The target was a phage tail assembly chaperone (E, or 41 or 14) from Aquificae, possibly a single domain of it. Its binding site was mostly helical, with a hydrophobic patch bordered by acidic side chains.

Target sequence: MEYQLIEPFEYEGQKVEKCTIKKTQVKVIDRIKAKTEAKSVFGTEEGDGFLLCLINRLCDFGVKIPSLELAEKLSAEDLDNIAMKVMGIDEDFLQYLAKNSDNSQK

Starting nanobody (VHH): QVQLVQSGGGLVQAGGSLRLSCAASVRAGLILIMGWYRQAPGKQRELVADITKNGKAIYADSGKGRFTISRDNAKNTVYLQMNRLKPEDTAVYYCHALYLLSTIEEAWGQGTQVTVSS

Predicted starting complex, target first:
């Protein structure tokens, strides 16, 4: 599955305009390895550092980019969009979450 | 953990307007859904409006056409513009968020009183 970047960037003279999502079914080992890297590189296992390491593990940007460099180049909007695709979070799922998190009593 | 801090609210005359704000005070990752609930004395808490990360708004019937939800993703802030307020809108309004850490979590704001006098 291909994703076109909203904000393309350059890395080592190459223009990065898209990424290929290699895997949309995240395994436990993918999460563990992404958390481990995020703690090492960004000092936290959670949030944007985790998501960044996860997508860098599961996506192909056409060039190999260290996670720290990717964090400096990738826009926040593209991070969110790629992470949602990798984790299977589409608009239908968001609306399902909204309906099933409704705390109104009947 | 996302912490939601609400502002706005107060006393307003019927027909007036108020704008509620709610900001995530922690730099969390991906906040998937933000929204507003309300609870009047002696009534159950009810949805007012939700907005998804992609900007899709979902309104309950009670405020439809009078209330507008909007979201500033850069500030992790949600707003509820309430126009043509009625005494029936009197309630405590609660900000709500669903967000992604390693799992989907939820957070609630502290609540703010909105009182609409006739």
């Amino acid at each position: 599955m291909e994703y076109q970047l909203i904000e393309p960037f350059e890395y080592e003279g190459q223009k990065v305009e898209k990424c290929t999502i290699k895997k949309t079914q995240v395994k436990v080992i993918d999460r563990i390895k992404a958390k481990t890297e995020a703690k090492s590189v960004f000092g936290t296992e959670e949030g944007d550092g985790f998501l960044l390491c996860l997508i860098n593990r599961l996506c192909d940007f056409g060039v190999k980019i260290p996670s720290l460099e990717l964090a400096e180049k990738l826009s926040a909007e593209d991070l969110d969009n790629i992470a949602m695709k990798v984790m299977g979070i589409d608009e239908d799922f968001l609306q399902y979450l909204a309906k099933n998190s409704d705390n109104s009593q009947k | 953990q996302v912490q939601l801090v609400q502002s706005g609210g107060g006393l307003v005359q019927a027909g007036g307007s108020l704008r509620l704000s709610c900001a995530a005070s922690v730099r969390a990752g991906l906040i998937l859904i933000m929204g507003w609930y309300r609870q009047a004395p002696g009534k159950q808490r009810e949805l007012v409006a939700d907005i998804t990360k992609n900007g899709k708004a979902i309104y309950a019937d009670s405020g439809k056409g009078r209330f507008t939800i909007s979201r500033d993703n850069a500030k992790n802030t949600v707003y509820l513009q309430m126009n043509r307020l009625k005494p029936e809108d009197t309630a405590v309004y609660y900000c709500h968020a669903l967000y992604l850490l390693s799992t989907i979590e939820e957070a609630w704001g502290q609540g703010t009183q909105v009182t609409v006098s006739s």

All structures here were modelled, and every verdict came from a computed assessment of the interface, with no affinity measured. Each mutant was built on and compared with the incumbent, the best design so far. Numbering runs sequentially along each chain, and residues belong to the nanobody unless marked as the target's.

## Mutant 1

Leu30→Lys/Ile33→Arg/Leu98→Ile had a negative predicted effect. In CDR1, Lys30 formed salt bridges with target Asp48 and Asp80, but Arg33 and CDR3's Ile98 both left target Leu97 as the nanobody adopted a different pose. No single change could be blamed, and the starting design stayed.

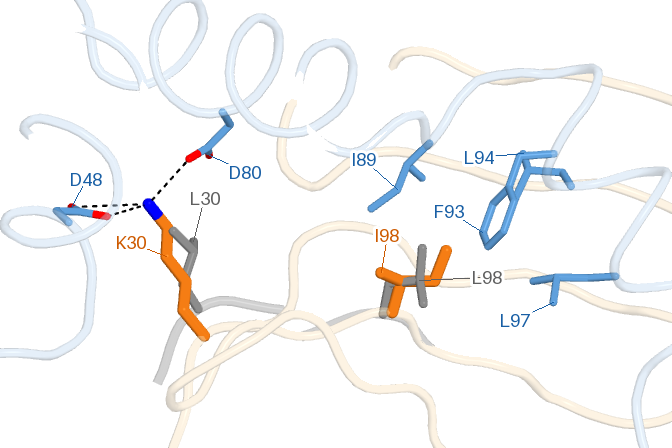
Leu30→Lys/Leu98→Ile near target Asp48, Asp80 and Ile89, with the old binder overlaid on the new pose (old side chains gray, new orange, target blue). Only one of the repeated predictions is pictured each time, with dashes for its possible hydrogen bonds; the description keeps to bonds found in a majority of the models.

## Mutant 2

The predicted effect of Gly29→Ser/Leu98→Glu/Ser102→Thr was positive. Unlike glycine, Ser29 offered a hydroxyl, and it hydrogen-bonded to target Asp80. Glu98 paired with target Lys106. Thr102 gave up a hydrogen bond to target Lys35, kept the backbone bond to target Arg31 and packed against target Phe50. Any of the three could have helped, and all were carried forward.

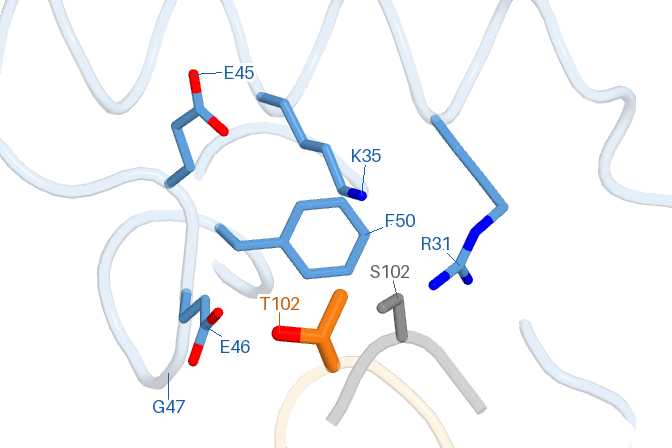
Ser102→Thr near target Arg31, Lys35 and Phe50.

## Mutant 3

Leu30→Gly/Asp50→Thr/Asn54→Ala was strongly negative in the prediction. CDR2 positions 50 and 54 lost their hydrogen bonds to target Ser101 and Glu91, respectively. The pose also shifted, and Arg27 lost its salt bridges to target Asp48 and Asp80, suggesting a broad loss of polar anchoring.

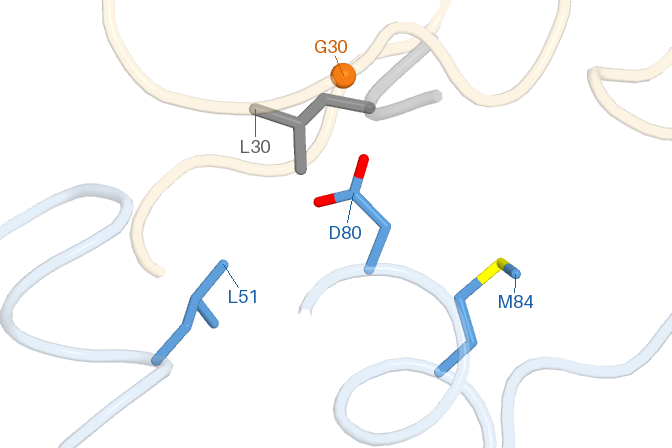
Leu30→Gly beside target Leu51, Asp80 and Met84.

## Mutant 4

On its own, Leu30→Ile had a negative predicted effect. Both isomers lay against target Asp80, so that contact did not explain the result. Branching nearer the backbone may have disturbed CDR1, where Leu32 lost touch with target Leu97.

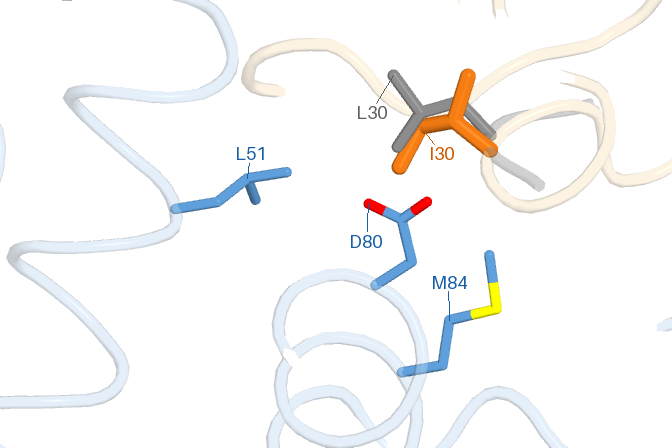
Leu30→Ile with target Leu51, Asp80 and Met84.

## Mutant 5

For Leu32→Phe/Ile33→Gln, the predicted effect was large and negative. Phe32 kept most of leucine's hydrophobic partners but lost target Leu97, while Gln33 traded target Leu97 and Ala98 for target Leu94. The aliphatic pair probably fitted this nonpolar helix face better.

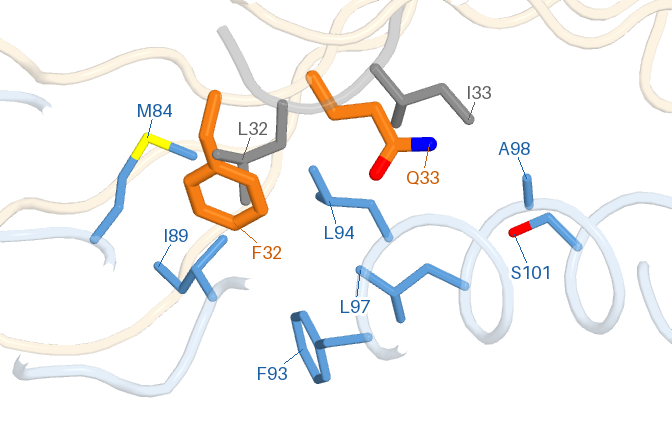
Leu32→Phe/Ile33→Gln among target Met84, Leu94, Leu97 and Ala98.

## Mutant 6

Thr102→Ile produced a strongly negative predicted effect. Isoleucine touched target Lys35, Glu46 and Phe50, but the backbone hydrogen bond to target Arg31 disappeared. Serine and threonine had both supported that bond, so a small hydroxyl side chain may have helped position CDR3.

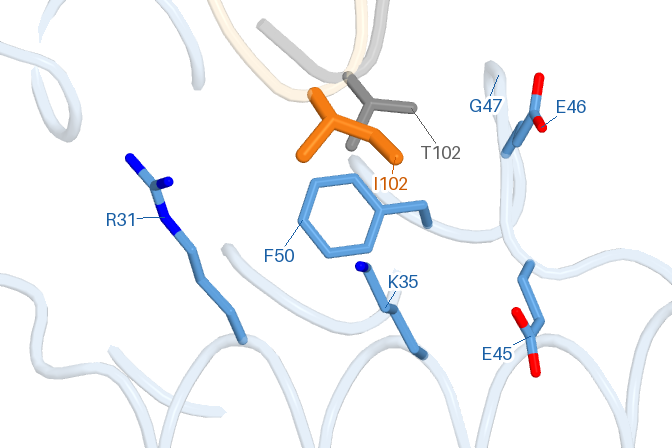
Thr102→Ile near target Arg31, Lys35, Glu46 and Phe50.

## Mutant 7

The prediction for Asn54→Phe/Lys56→Arg/Leu100→Trp was sharply negative. The complex could not be modelled reliably, leaving only the old contacts as clues. Phenylalanine could not replace Asn54's hydrogen bond to target Glu91, and tryptophan may have crowded Leu100's place among target Leu51, Met84 and Met87.

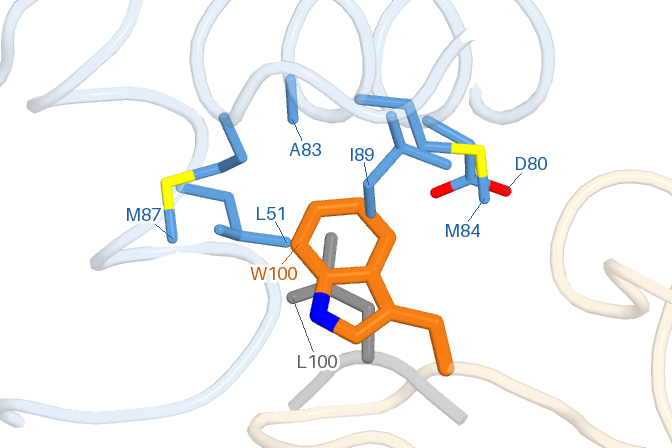
Leu100→Trp with target Leu51, Met84 and Met87.

## Mutant 8

Leu100→Ile gave a negative predicted effect. The side chain stayed on target Met84 and Met87 but exchanged target Leu51 for target Ile89. Since the isomers are similarly hydrophobic, shape was the likely difference.

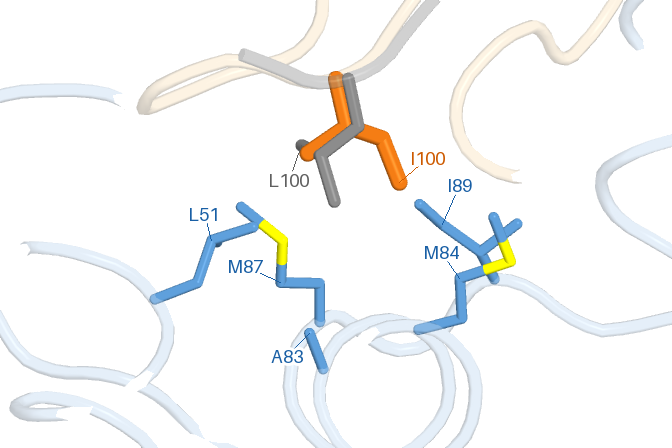
Leu100→Ile among target Leu51, Met84, Met87 and Ile89.

## Mutant 9

With Asp50→Asn/Leu101→Tyr, the predicted effect was positive. Asn50 kept the hydrogen bond to target Ser101 and added one to the backbone of target Ala98, plausibly because an amide can donate where a carboxylate cannot. Tyr101 rested on target Glu46 and Gly47, which leucine had only grazed. Both changes entered the incumbent, their separate contributions unknown.

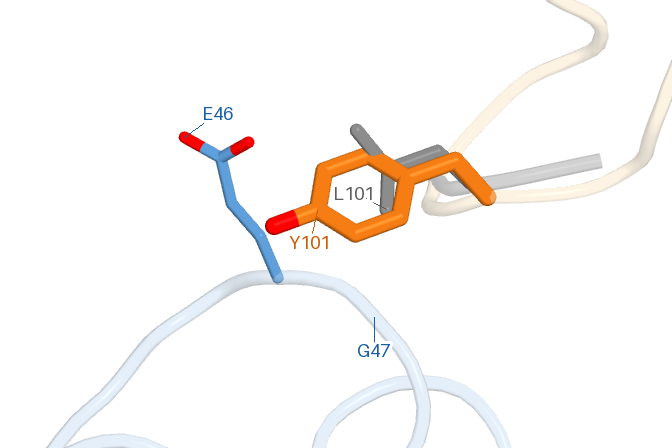
Leu101→Tyr beside target Glu46 and Gly47.

## Mutant 10

Arg27→Lys/Leu100→Tyr/Tyr101→Asp had a large negative predicted effect. Lys27 did not retain arginine's salt bridges to target Asp48 and Asp80, Tyr100 lost target Met84, and the pose shifted. Asp101 also brought a negative charge close to target Glu46, a likely source of repulsion.

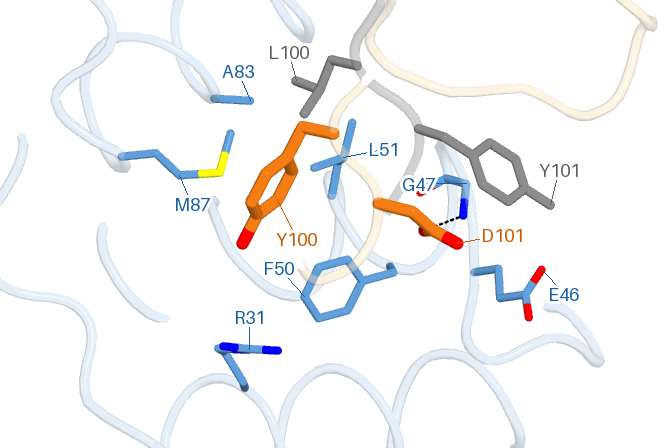
Leu100→Tyr/Tyr101→Asp near target Glu46, Gly47, Leu51 and Met87.

## Mutant 11

The single change Ser29→Met was predicted to be strongly negative. Serine had touched target Glu77 and hydrogen-bonded to target Asp80, whereas methionine found no stable partner. Nearby Arg27 lost its salt bridges too, suggesting that serine helped seat this part of CDR1.

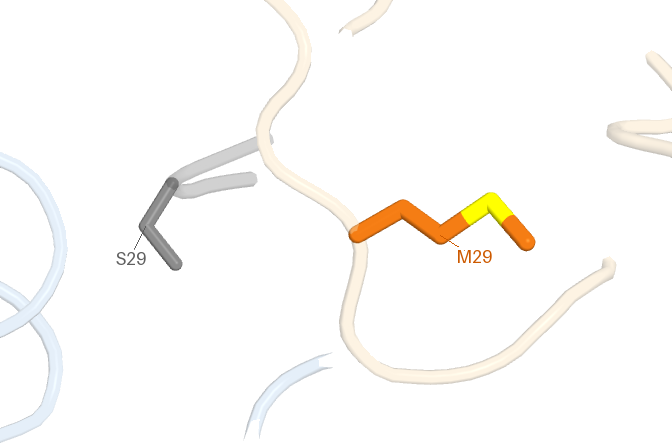
Ser29→Met, with the old binder overlaid on the new pose and no target residue close enough to draw.

## Mutant 12

A negative effect was predicted for Arg27→Tyr/Ile33→Val. Val33 preserved the packing against target Leu97 and Ala98, but Tyr27 made no lasting contact, and Ser29 lost its bond to target Asp80. Removing arginine's charge beside the target's acids seemed the likelier cause, though it was not tested alone.

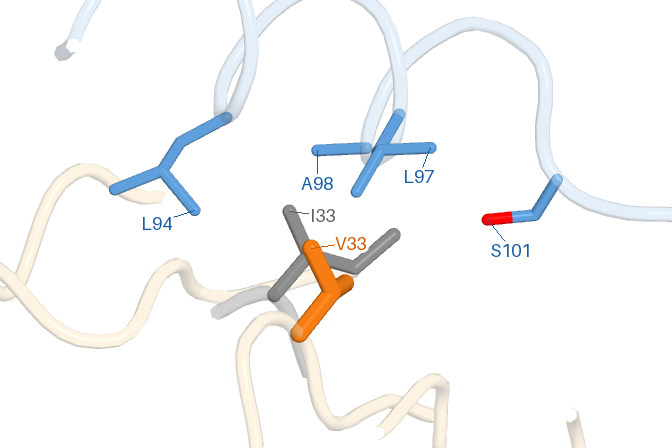
Ile33→Val near target Leu94, Leu97 and Ala98.

## Mutant 13

Glu98→Leu/Tyr101→Trp/Thr103→Gly came out negative in the prediction. Leu98 still met target Leu97, Trp101 added a hydrogen bond to target Glu46, and position 103 remained peripheral. These contacts did not explain the decline, although elsewhere Ser29 lost target Glu77 and Leu32 lost target Leu97.

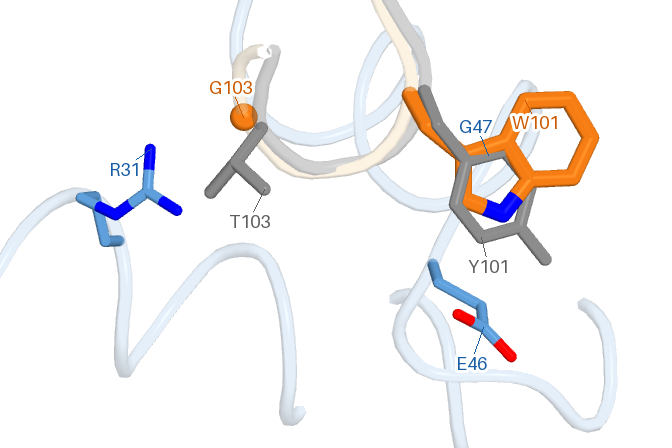
Tyr101→Trp/Thr103→Gly with target Arg31, Glu46 and Gly47.

## Mutant 14

Leu30→Lys had a positive predicted effect and joined the incumbent. Leucine had simply lain against target Asp80; lysine kept that packing and added salt bridges to target Asp48 and Asp80. Charge complementarity was the likely benefit. The same change had appeared in mutant 1, where its companions or the earlier background may have masked its value.

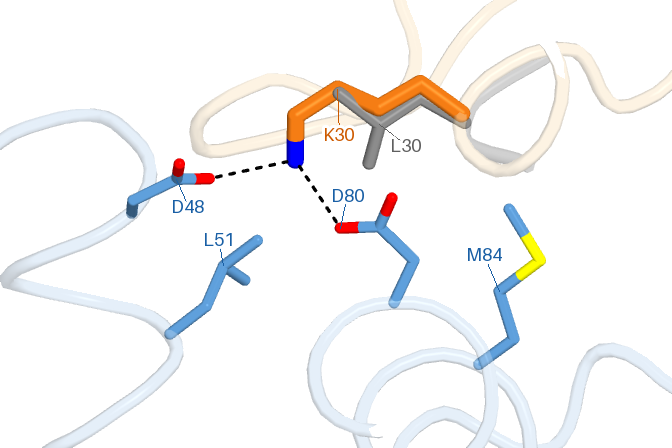
Leu30→Lys beside target Asp48 and Asp80.

## Mutant 15

The predicted effect of Ser29→Phe/Asn54→Asp/Glu98→Tyr was strongly negative. Phe29 lost the hydrogen bond to target Asp80, and Asp54 replaced a bond to target Glu91 with a close approach of like charges. These costs apparently outweighed Tyr98's new hydrogen bonds to target Ser101 and Asn103.

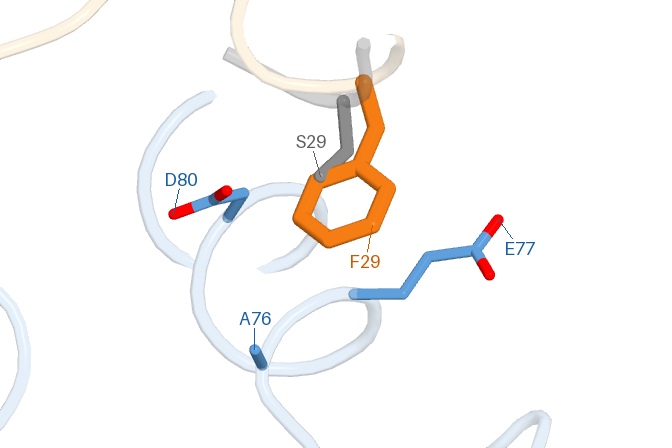
Ser29→Phe near target Ala76, Glu77 and Asp80.

## Mutant 16

Thr52→Tyr/Ile104→Leu yielded a negative predicted effect. In a shifted pose, Tyr52 hydrogen-bonded to target Ser101 instead of target Glu91, and Leu104 lost target Phe93. The ring may have been too large for threonine's place against the helix.

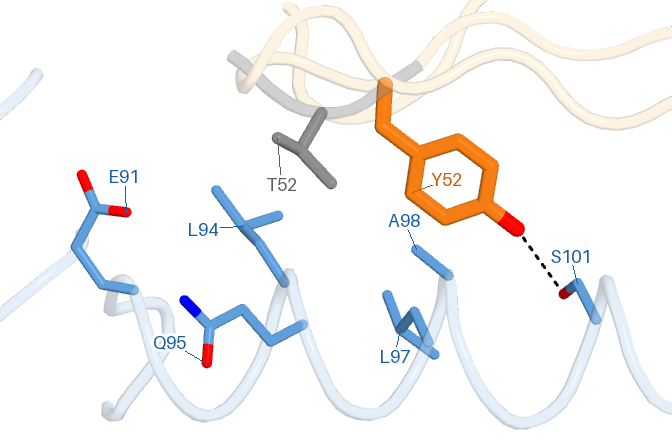
Thr52→Tyr among target Glu91, Leu94, Leu97 and Ser101.

## Mutant 17

For Ile58→Phe/Leu100→Tyr/Tyr101→Phe, the prediction was negative. Phe58 gained contact with target Gln95, but Tyr100 exchanged target Met84 for target Ile89, and Phe101, lacking the hydroxyl, lost target Glu46. A poorer CDR3 fit was one plausible reading.

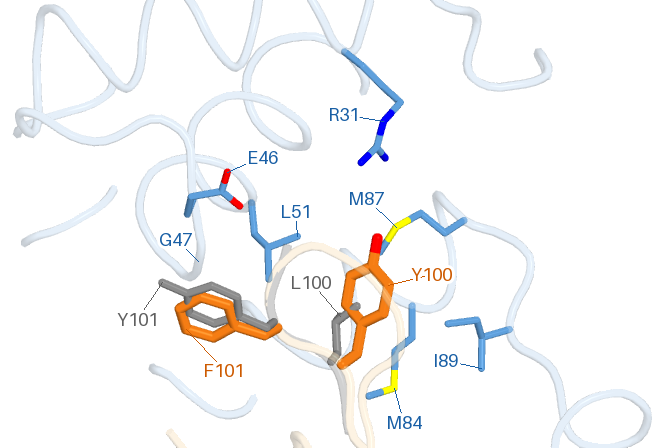
Leu100→Tyr/Tyr101→Phe near target Glu46, Gly47, Met84 and Ile89.

## Mutant 18

Lys30→Asn/Leu32→Trp/Tyr101→Lys had a sharply negative predicted effect. No dependable binding orientation emerged. Possible causes included removing the charge facing target Asp48 and Asp80, crowding the hydrophobic patch under Leu32, and losing the ring against target Glu46 and Gly47.

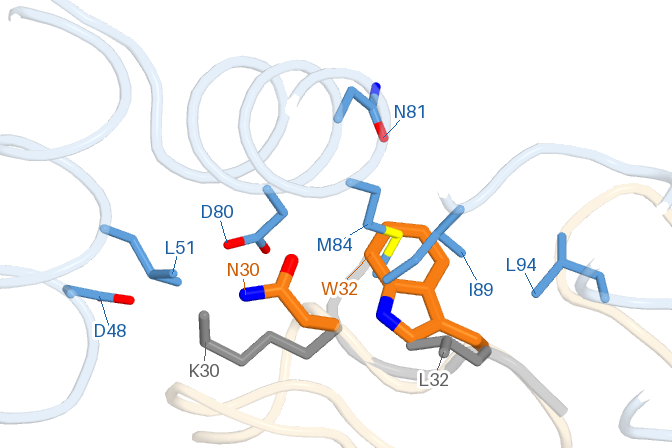
Lys30→Asn/Leu32→Trp overlaid on the earlier design's pose, near target Asp48, Asp80, Met84 and Leu94.

## Mutant 19

Ser29→Phe/Glu106→Thr was predicted to have a large negative effect. Phe29 touched target Glu77 and Asp80 without serine's hydrogen bond, and Lys53 lost its bond to target Asn81. Glu106 had only brushed target Asn103 and Thr106 had no regular partner, so position 29 was the likelier cause.

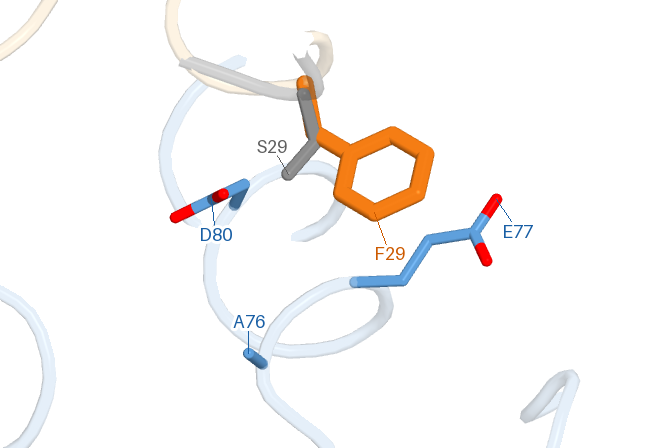
Ser29→Phe with target Ala76, Glu77 and Asp80.

## What the predictions favored

Mutant 14 was the best design overall, with a confidently modelled interface that was predicted to be far better than the starting one. It carried Gly29→Ser/Leu30→Lys/Asp50→Asn/Leu98→Glu/Leu101→Tyr/Ser102→Thr.

Final sequence: QVQLVQSGGGLVQAGGSLRLSCAASVRASKILIMGWYRQAPGKQRELVANITKNGKAIYADSGKGRFTISRDNAKNTVYLQMNRLKPEDTAVYYCHAEYLYTTIEEAWGQGTQVTVSS

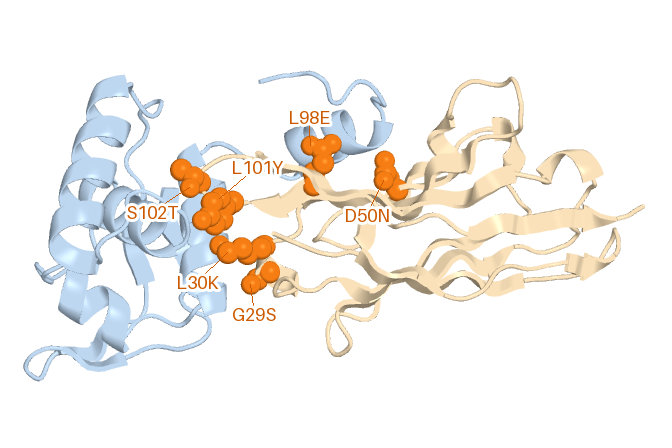
The whole final complex, with the target pale blue, the nanobody pale orange and side chains that differ from the start as orange spheres.

Facing target Asp48 and Asp80, the predictions favored positive charge from Arg27 and Lys30, with a small hydrogen-bonding serine at 29. On the hydrophobic patch, including target Leu51, Met84, Met87, Ile89 and Leu97, they favored the aliphatic Leu32, Ile33, Leu100 and Ile104. Neutral polar side chains suited the edges: Thr52 and Asn54 at target Glu91, Asn50 at target Ala98, Tyr101 over target Glu46 and Gly47, and Thr102 beside target Arg31.

The evidence was clearest at positions 29, 30, 100 and 102, each of which was changed alone; the other preferences were inferred from combined changes. The predictions argued against placing acids beside target Glu46 or Glu91, putting large rings at 32, 52 or 100, swapping Leu100 even for its isomer, and replacing the small hydroxyl residues at 29 and 102 with larger hydrophobic ones.